The surface this binder covers on its target, lysozyme, is mostly helical, with a short loop running between the helices. It offers a patch of small hydrophobic side chains, a neighboring tryptophan and tyrosine, and several lysines and glutamates. The binder is a 94-residue minibinder that meets this surface largely through its strands and loops. Nothing here comes from a binding experiment: every structure and outcome is computed.

The target sequence is: MKLSQRGKETLGVTDAVDISPYITTETAQNQFDALTSLATDIGIDAFRKSTLLKKHNLRCFSCVVAHFIVWGEKTGDKAKRNAEKEVYWYGY

The starting binder is: MSEEALKIYEKALKRQNEEGLFKAIEIIELEDGLYAAMSVATNPDDGTILHAVNIFNKDGTVKGVDAVDLKGMSEEEIMKILKEMVKKVYKKLQ

Predicted starting complex, target first:
């Protein structure tokens, strides 16, 4: 699974990192796009260790919504994390 | 908050593997057989407190969700914001 063209345009992602090795559950395209956008911004090492990814792989998808907000507070890019959570839960 | 609505909310949390994390502050009935829960959770990893809105149907299927960090706000301010979030989330489902 790869970042979609719609994900690139909606989330403004360039030079996307490959998160597919770390996904262990069935993942919708909109979820994958949002996760890739976060991982590209915070770096693959931080993403691999994140509670956000752990909750996604446990299929706690509503947990993941809250963890985008946590990352927004941590990194200060709240607008982008908010856009990512919207795509993650609601799609396009 | 009715006991019936609370039981449905607890079913919704169980289906999302969120059992025991979120505590309902208030649940209201919306149109179209939907309910909105305004809730609080503590992140067990770092103690962060988050507030959330979940809109769900009678089956316990979550249709909408949002969360926010409301540090330093009074209970009145928190409830005002959560009620506005319910409206926002509900509008997205229309």
């Amino acid at each position: 699974m790869k970042l979609s063209q719609r994900g690139k345009e909606t989330l403004g992602v360039t030079d996307a990192v490959d998160i597919s090795p770390y996904i262990t559950t069935e993942t919708a395209q909109n979820q994958f796009d949002a996760l890739t956008s976060l991982a590209t911004d915070i770096g693959i090492d931080a993403f691999r260790k994140s509670t956000l990814l752990k909750k996604h792989n446990l299929r706690c998808f509503s947990c993941v919504v809250a963890h985008f907000i946590v990352w927004g507070e941590k990194t200060g890019d709240k607008a982008k994390r908010n856009a990512e959570k919207e795509v993650y839960w609601y799609g396009y | 908050m009715s006991e019936e609505a609370l039981k449905i909310y607890e079913k919704a949390l169980k289906r999302q593997n969120e059992e025991g994390l979120f505590k309902a502050i208030e649940i209201i009935e919306l149109e179209d057989g939907l309910y909105a829960a305004m809730s609080v959770a503590t992140n067990p990893d770092d103690g962060t407190i988050l507030h959330a809105v979940n809109i769900f149907n009678k089956d316990g299927t979550v249709k909408g969700v949002d969360a926010v960090d409301l540090k330093g706000m009074s209970e009145e301010e928190i409830m005002k914001i959560l009620k506005e979030m319910v409206k926002k989330v509900y509008k997205k489902l229309q």

Each trial makes one swap in the parent sequence, meaning the best design so far, and is judged against it.

Binder loop residue D69 rests against target E73, placing two negative charges close together. If the binder carries D69N, does its predicted binding get stronger? Yes, much stronger. N69 still lies against E73 but has no charge, so the likely gain is relief from repulsion with little change in shape. D69N joins the parent sequence.

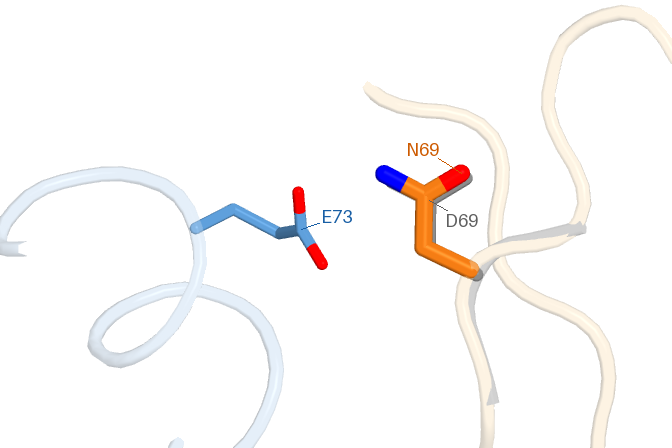
D69N is shown beside target E73, with the old side chain in gray, the new one in orange and the target residue in blue. Here and below, any dashes link polar atoms that lie close in one sampled model; some don't hold up in repeat predictions, and the text doesn't count them.

L50, on the binder's third strand, nestles against target A66 and V70. Can the L50F variant out-bind the parent sequence? No, it is predicted to fall far short. F50 keeps A66 but loses V70, and binder Q16 loses its hydrogen bond to the backbone of target S62. The rigid ring probably fits this patch poorly and shifts the binder.

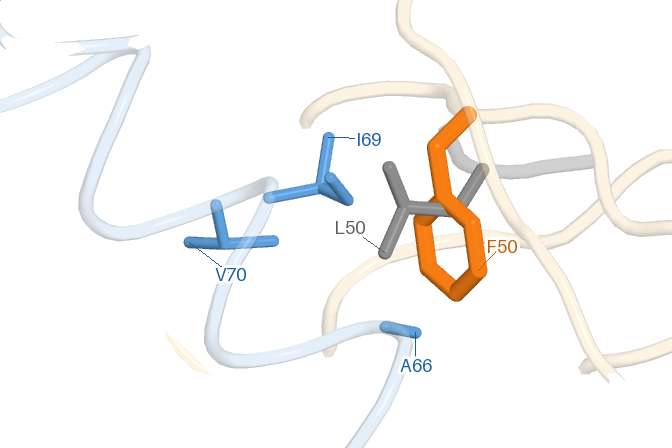
L50F is shown with target A66, I69 and V70.

In the binder's second helix, V89 only grazes target Y90. Does the V89W variant bind more tightly than the parent sequence? No, its modelled binding is far weaker. W89 does press against target E86 and Y90, and binder V65 gains contact with target S62. These added contacts do not explain the loss, though so large a ring may strain the binder's own packing.

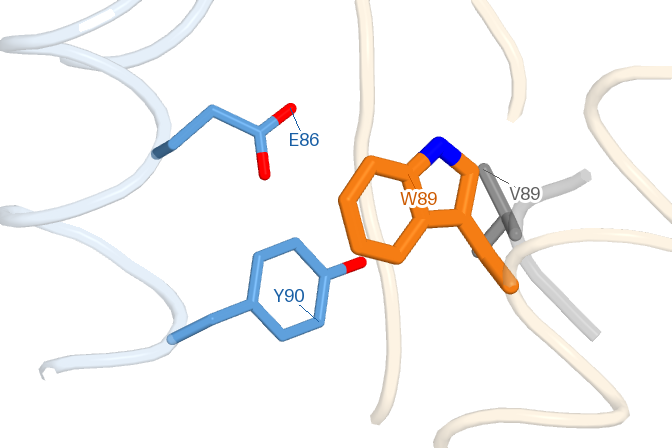
V89W is shown with target E86 and Y90.

K63, on the binder's fourth strand, makes a backbone hydrogen bond to target W89. What does K63I do to affinity? Predicted affinity decreases. The hydrogen bond disappears, and I63 only brushes target W89 and Y90. Isoleucine branches right next to the backbone, which may nudge the strand out of bonding position.

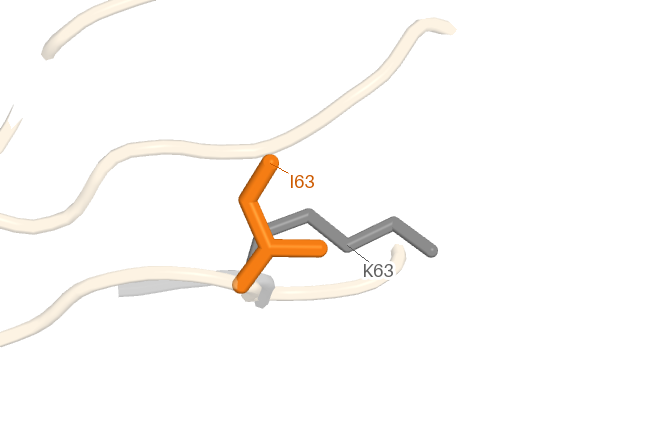
K63I is shown alone, with no target residue near enough to draw.

Along the same strand, binder D66 forms a salt bridge with target K85 while sitting near the like-charged target E86. Would D66K strengthen binding? No, it is expected to weaken greatly. The variant cannot be placed on the target with confidence, so its contacts are unknown. Plausibly, turning attraction to K85 into repulsion costs more than any pairing with E86 returns.

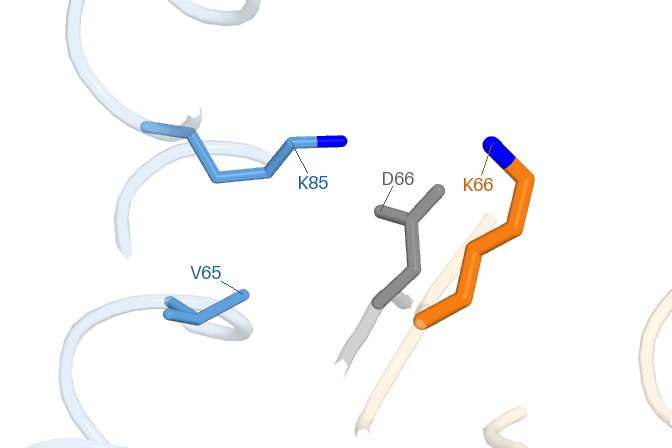
D66K is shown with target V65 and K85.

Binder N54, on the third strand, makes only glancing contact with target S62. Can N54T beat the parent sequence? No, its predicted binding falls short. T54 has no lasting contact with the target, but the original contact is so faint that its loss hardly explains the result.

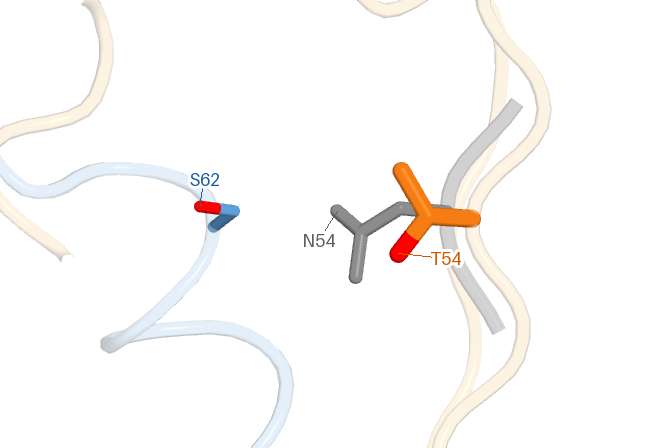
N54T is shown with target S62.

This trial returns to binder L50 and its contacts with target A66 and V70. Does the L50M variant hold the target more tightly? No, it is predicted to bind less tightly. M50 keeps V70 and reaches target I69 but leaves A66. Phenylalanine and methionine each give up one of leucine's partners, which suggests that leucine's shape matters as well as its hydrophobicity.

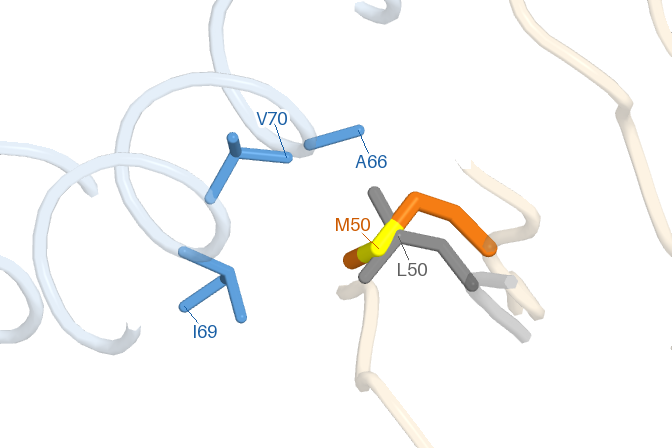
L50M is shown with target A66, I69 and V70.

Back at binder N54, which skims target S62, how does N54V affect affinity? There is no discernible effect on computed affinity, and the parent sequence keeps N54. Like threonine, valine makes no steady target contact, so the touch on S62 seems dispensable. The two are similar in shape, and their different outcomes may reflect how threonine's hydroxyl sits within the binder.

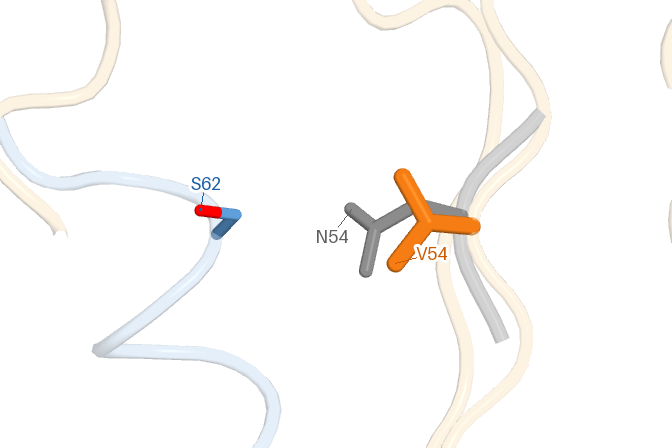
N54V is shown with target S62.

Binder loop residue D46 lies just within reach of target V70 and K74. If the binder carries D46T, does binding get stronger? No, the prediction is a large drop. T46 has no stable target contact, and the hydrogen bond from binder Q16 to the backbone of target S62 is lost. Aspartate may help shape this loop, or its charge may suit the target's nearby lysines.

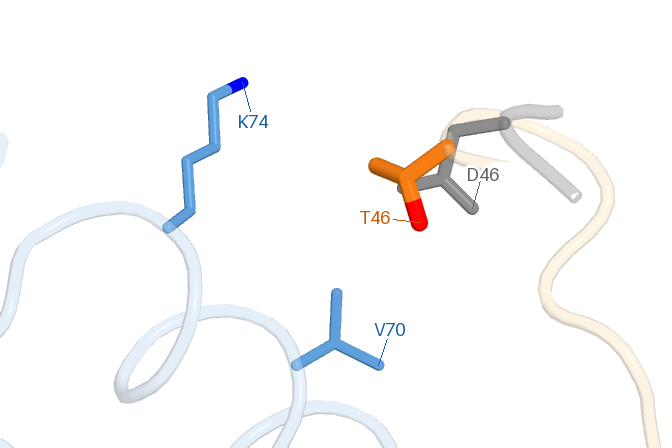
D46T is shown with target V70 and K74.

From the binder's second helix, K92 forms a salt bridge with target E86 and leans on target Y90. Can the K92R variant out-bind the parent sequence? No, its computed binding is far weaker. R92 keeps both interactions, but binder Q16 again loses its bond to the backbone of target S62. The local contacts offer no explanation, although accommodating arginine's broader tip might disturb the fit elsewhere.

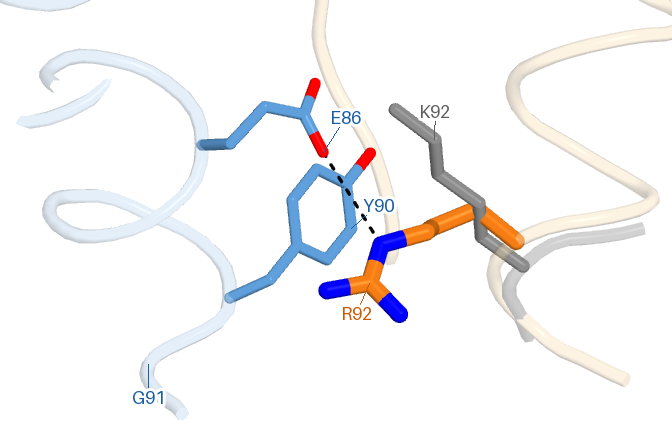
K92R is shown with target E86, Y90 and G91.

E18, in a binder loop, lies against target C60 and C63. Does the E18A variant bind more tightly than the parent sequence? Yes, it is predicted to. A18 scarcely reaches the cysteines, but binder F22 now settles against target S62 and C63, and binder N43 against target H67, while binder D45 loses a hydrogen bond to target T51. Removing a long, charged side chain probably lets the surrounding surfaces close up. E18A is carried forward with D69N.

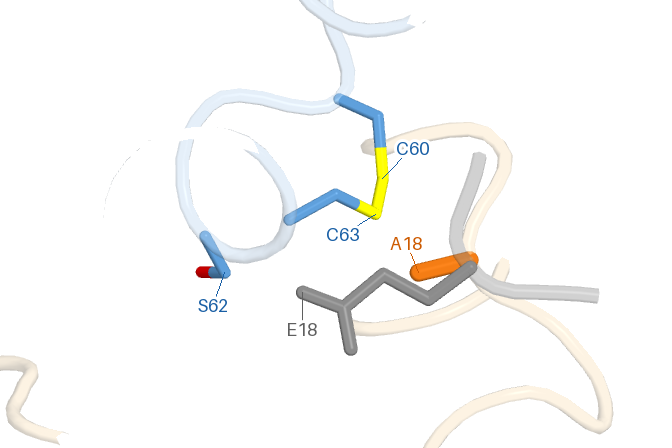
E18A is shown with target C60, S62 and C63.

In this parent sequence, binder loop residue D45 forms a salt bridge with target K54. What is the effect of D45Q? Predicted affinity is essentially unchanged, and the swap is not kept. Q45 finds no steady partner on the target, so the bridge seems to add little, as is common for charge pairs exposed to water.

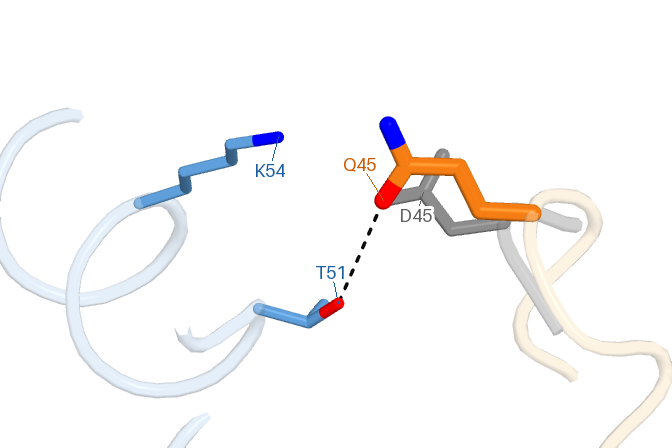
D45Q is shown with target T51 and K54.

G64, on the binder's fourth strand, lightly touches target W89 and Y90. Would binding get stronger with G64K? No, it is predicted to weaken sharply. No reliable bound arrangement emerges for this variant. Glycine has no side chain, so a reasonable inference is that lysine finds no room where the strand passes these aromatic residues.

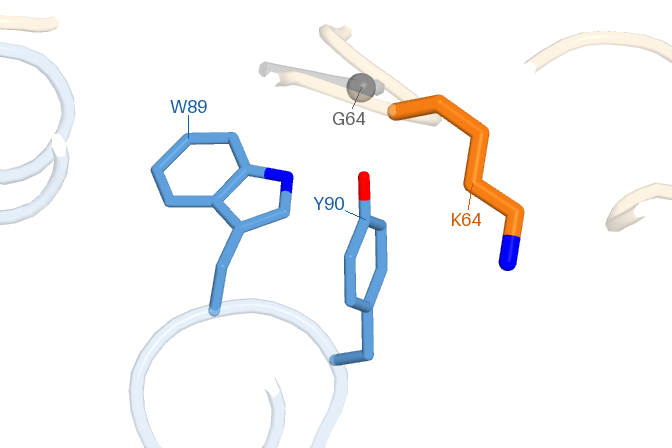
G64K is shown with target W89 and Y90.

N43, on the binder's second strand, rests on target H67. Can the N43D variant out-bind the parent sequence? Yes, by prediction it can. D43 stays against H67, adds a hydrogen bond to it and forms a salt bridge with target K55. Nearby, binder D45 gains packing against target K54 and a salt bridge with K55, and binder D46 gains a hydrogen bond to target T51. The added negative charge appears to draw the adjoining loop toward this lysine-rich patch. N43D joins the parent sequence.

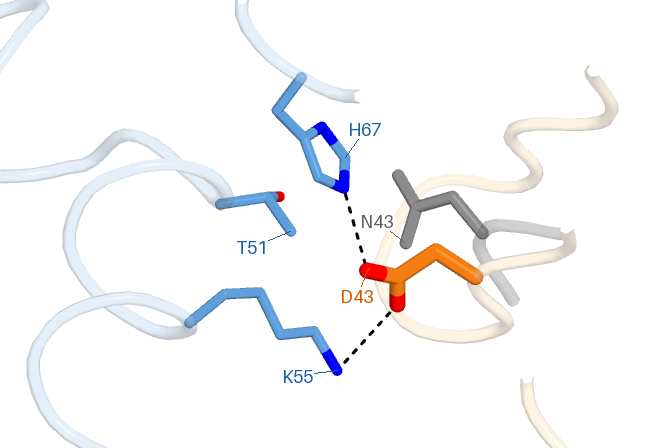
N43D is shown with target T51, K55 and H67.

Binder K63 still makes its backbone hydrogen bond to target W89. Does the K63L variant bind more tightly? No, it is modelled to bind about as tightly, and lysine stays. L63 preserves the bond that isoleucine loses in an earlier parent sequence. Together, the two trials suggest that backbone position matters more here than positive charge.

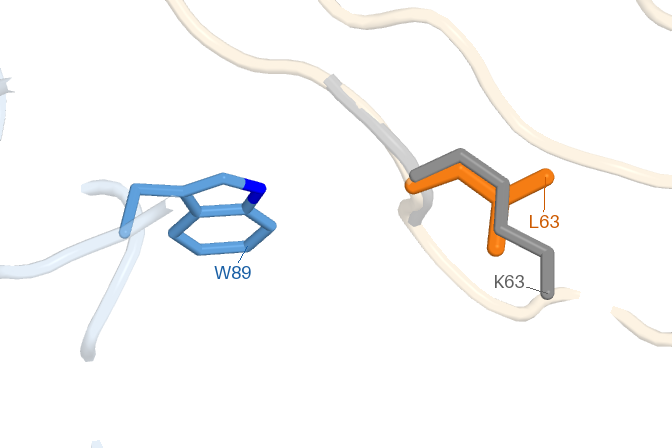
K63L is shown with target W89.

Binder A67, on the fourth strand, sits against target A66. How does A67E change affinity? Computed affinity decreases. E67 keeps that contact and adds a hydrogen bond to the backbone of A66. Elsewhere, however, binder F22 loses target C63, binder V65 loses target S62, and binder D46 loses its hydrogen bond to target T51, while binder K92 comes near the like-charged target K85. Making room for glutamate probably shifts the whole interface.

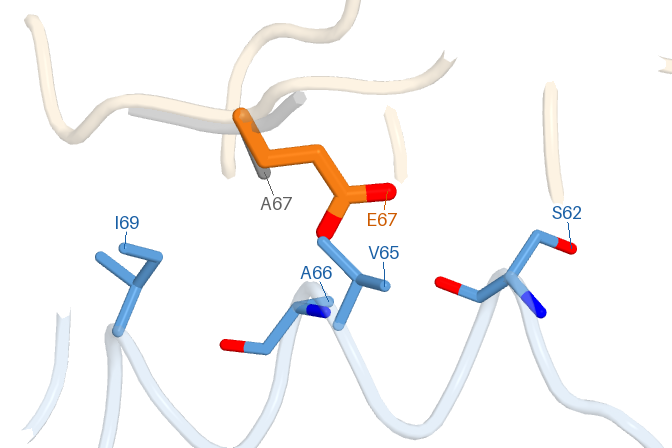
A67E is shown with target S62, V65, A66 and I69.

Binder D45 now lies against target K54 and forms salt bridges with both K54 and K55. If the binder carries D45T, does binding get stronger? No, predicted binding stays about the same, so aspartate remains. T45 rests on target T51 instead, and binder N69 loses a hydrogen bond to target E73. As with D45Q, giving up the charge costs little, suggesting a tolerant position.

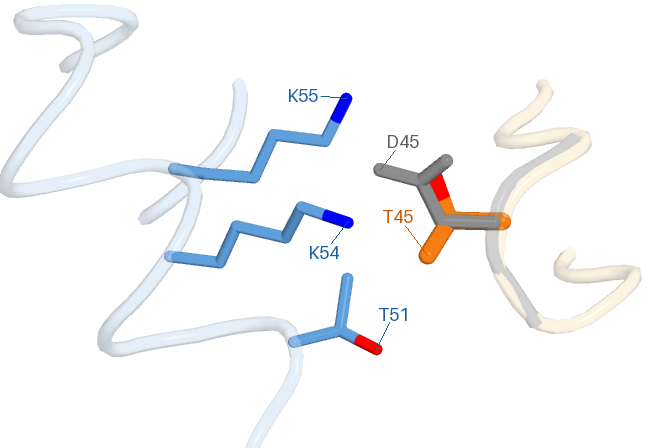
D45T is shown with target T51, K54 and K55.

The best design in the series combines E18A, N43D and D69N, and it is predicted to bind far better than the starting binder. Its sequence is: MSEEALKIYEKALKRQNAEGLFKAIEIIELEDGLYAAMSVATDPDDGTILHAVNIFNKDGTVKGVDAVNLKGMSEEEIMKILKEMVKKVYKKLQ

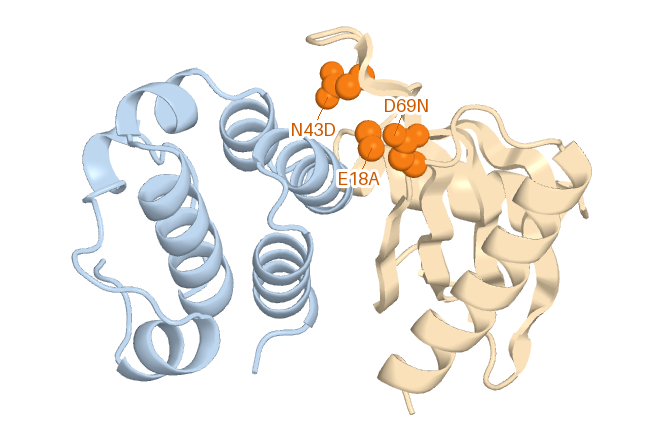
The whole final complex is shown with the target in pale blue, the binder in pale orange and the side chains changed by E18A, N43D and D69N as orange spheres.

Against this target, the predictions favor a binder whose fourth strand lies close along the surface, with backbone hydrogen bonds from binder K63 and V65 to target W89 and Y90, and with binder V62 and V65 packed against W89. That close fit appears to need glycine at binder position 64 and a small side chain at 67. Of the residues tried at binder position 50, leucine best suits the hydrophobic patch of target A66, I69 and V70. Near the target's C60 and C63, a small residue at binder position 18 is favored, with binder F22 supplying packing and binder Q16 and N17 hydrogen bonding to target S62 and L58.

Around these contacts, the predictions favor matched charges: aspartate at binder position 43 facing target K55 and H67, aspartate at 66 facing target K85, lysine at 92 facing target E86, and a neutral amide at 69 beside target E73. Binder D46 is also worth keeping, whereas position 45 accepts glutamine or threonine, 54 accepts valine but not threonine, and 63 accepts leucine but not isoleucine. The predictions argue against an acid at binder position 69, large rings at 50 and 89, long charged side chains at 18, 64 and 67, lysine at 66 and arginine at 92.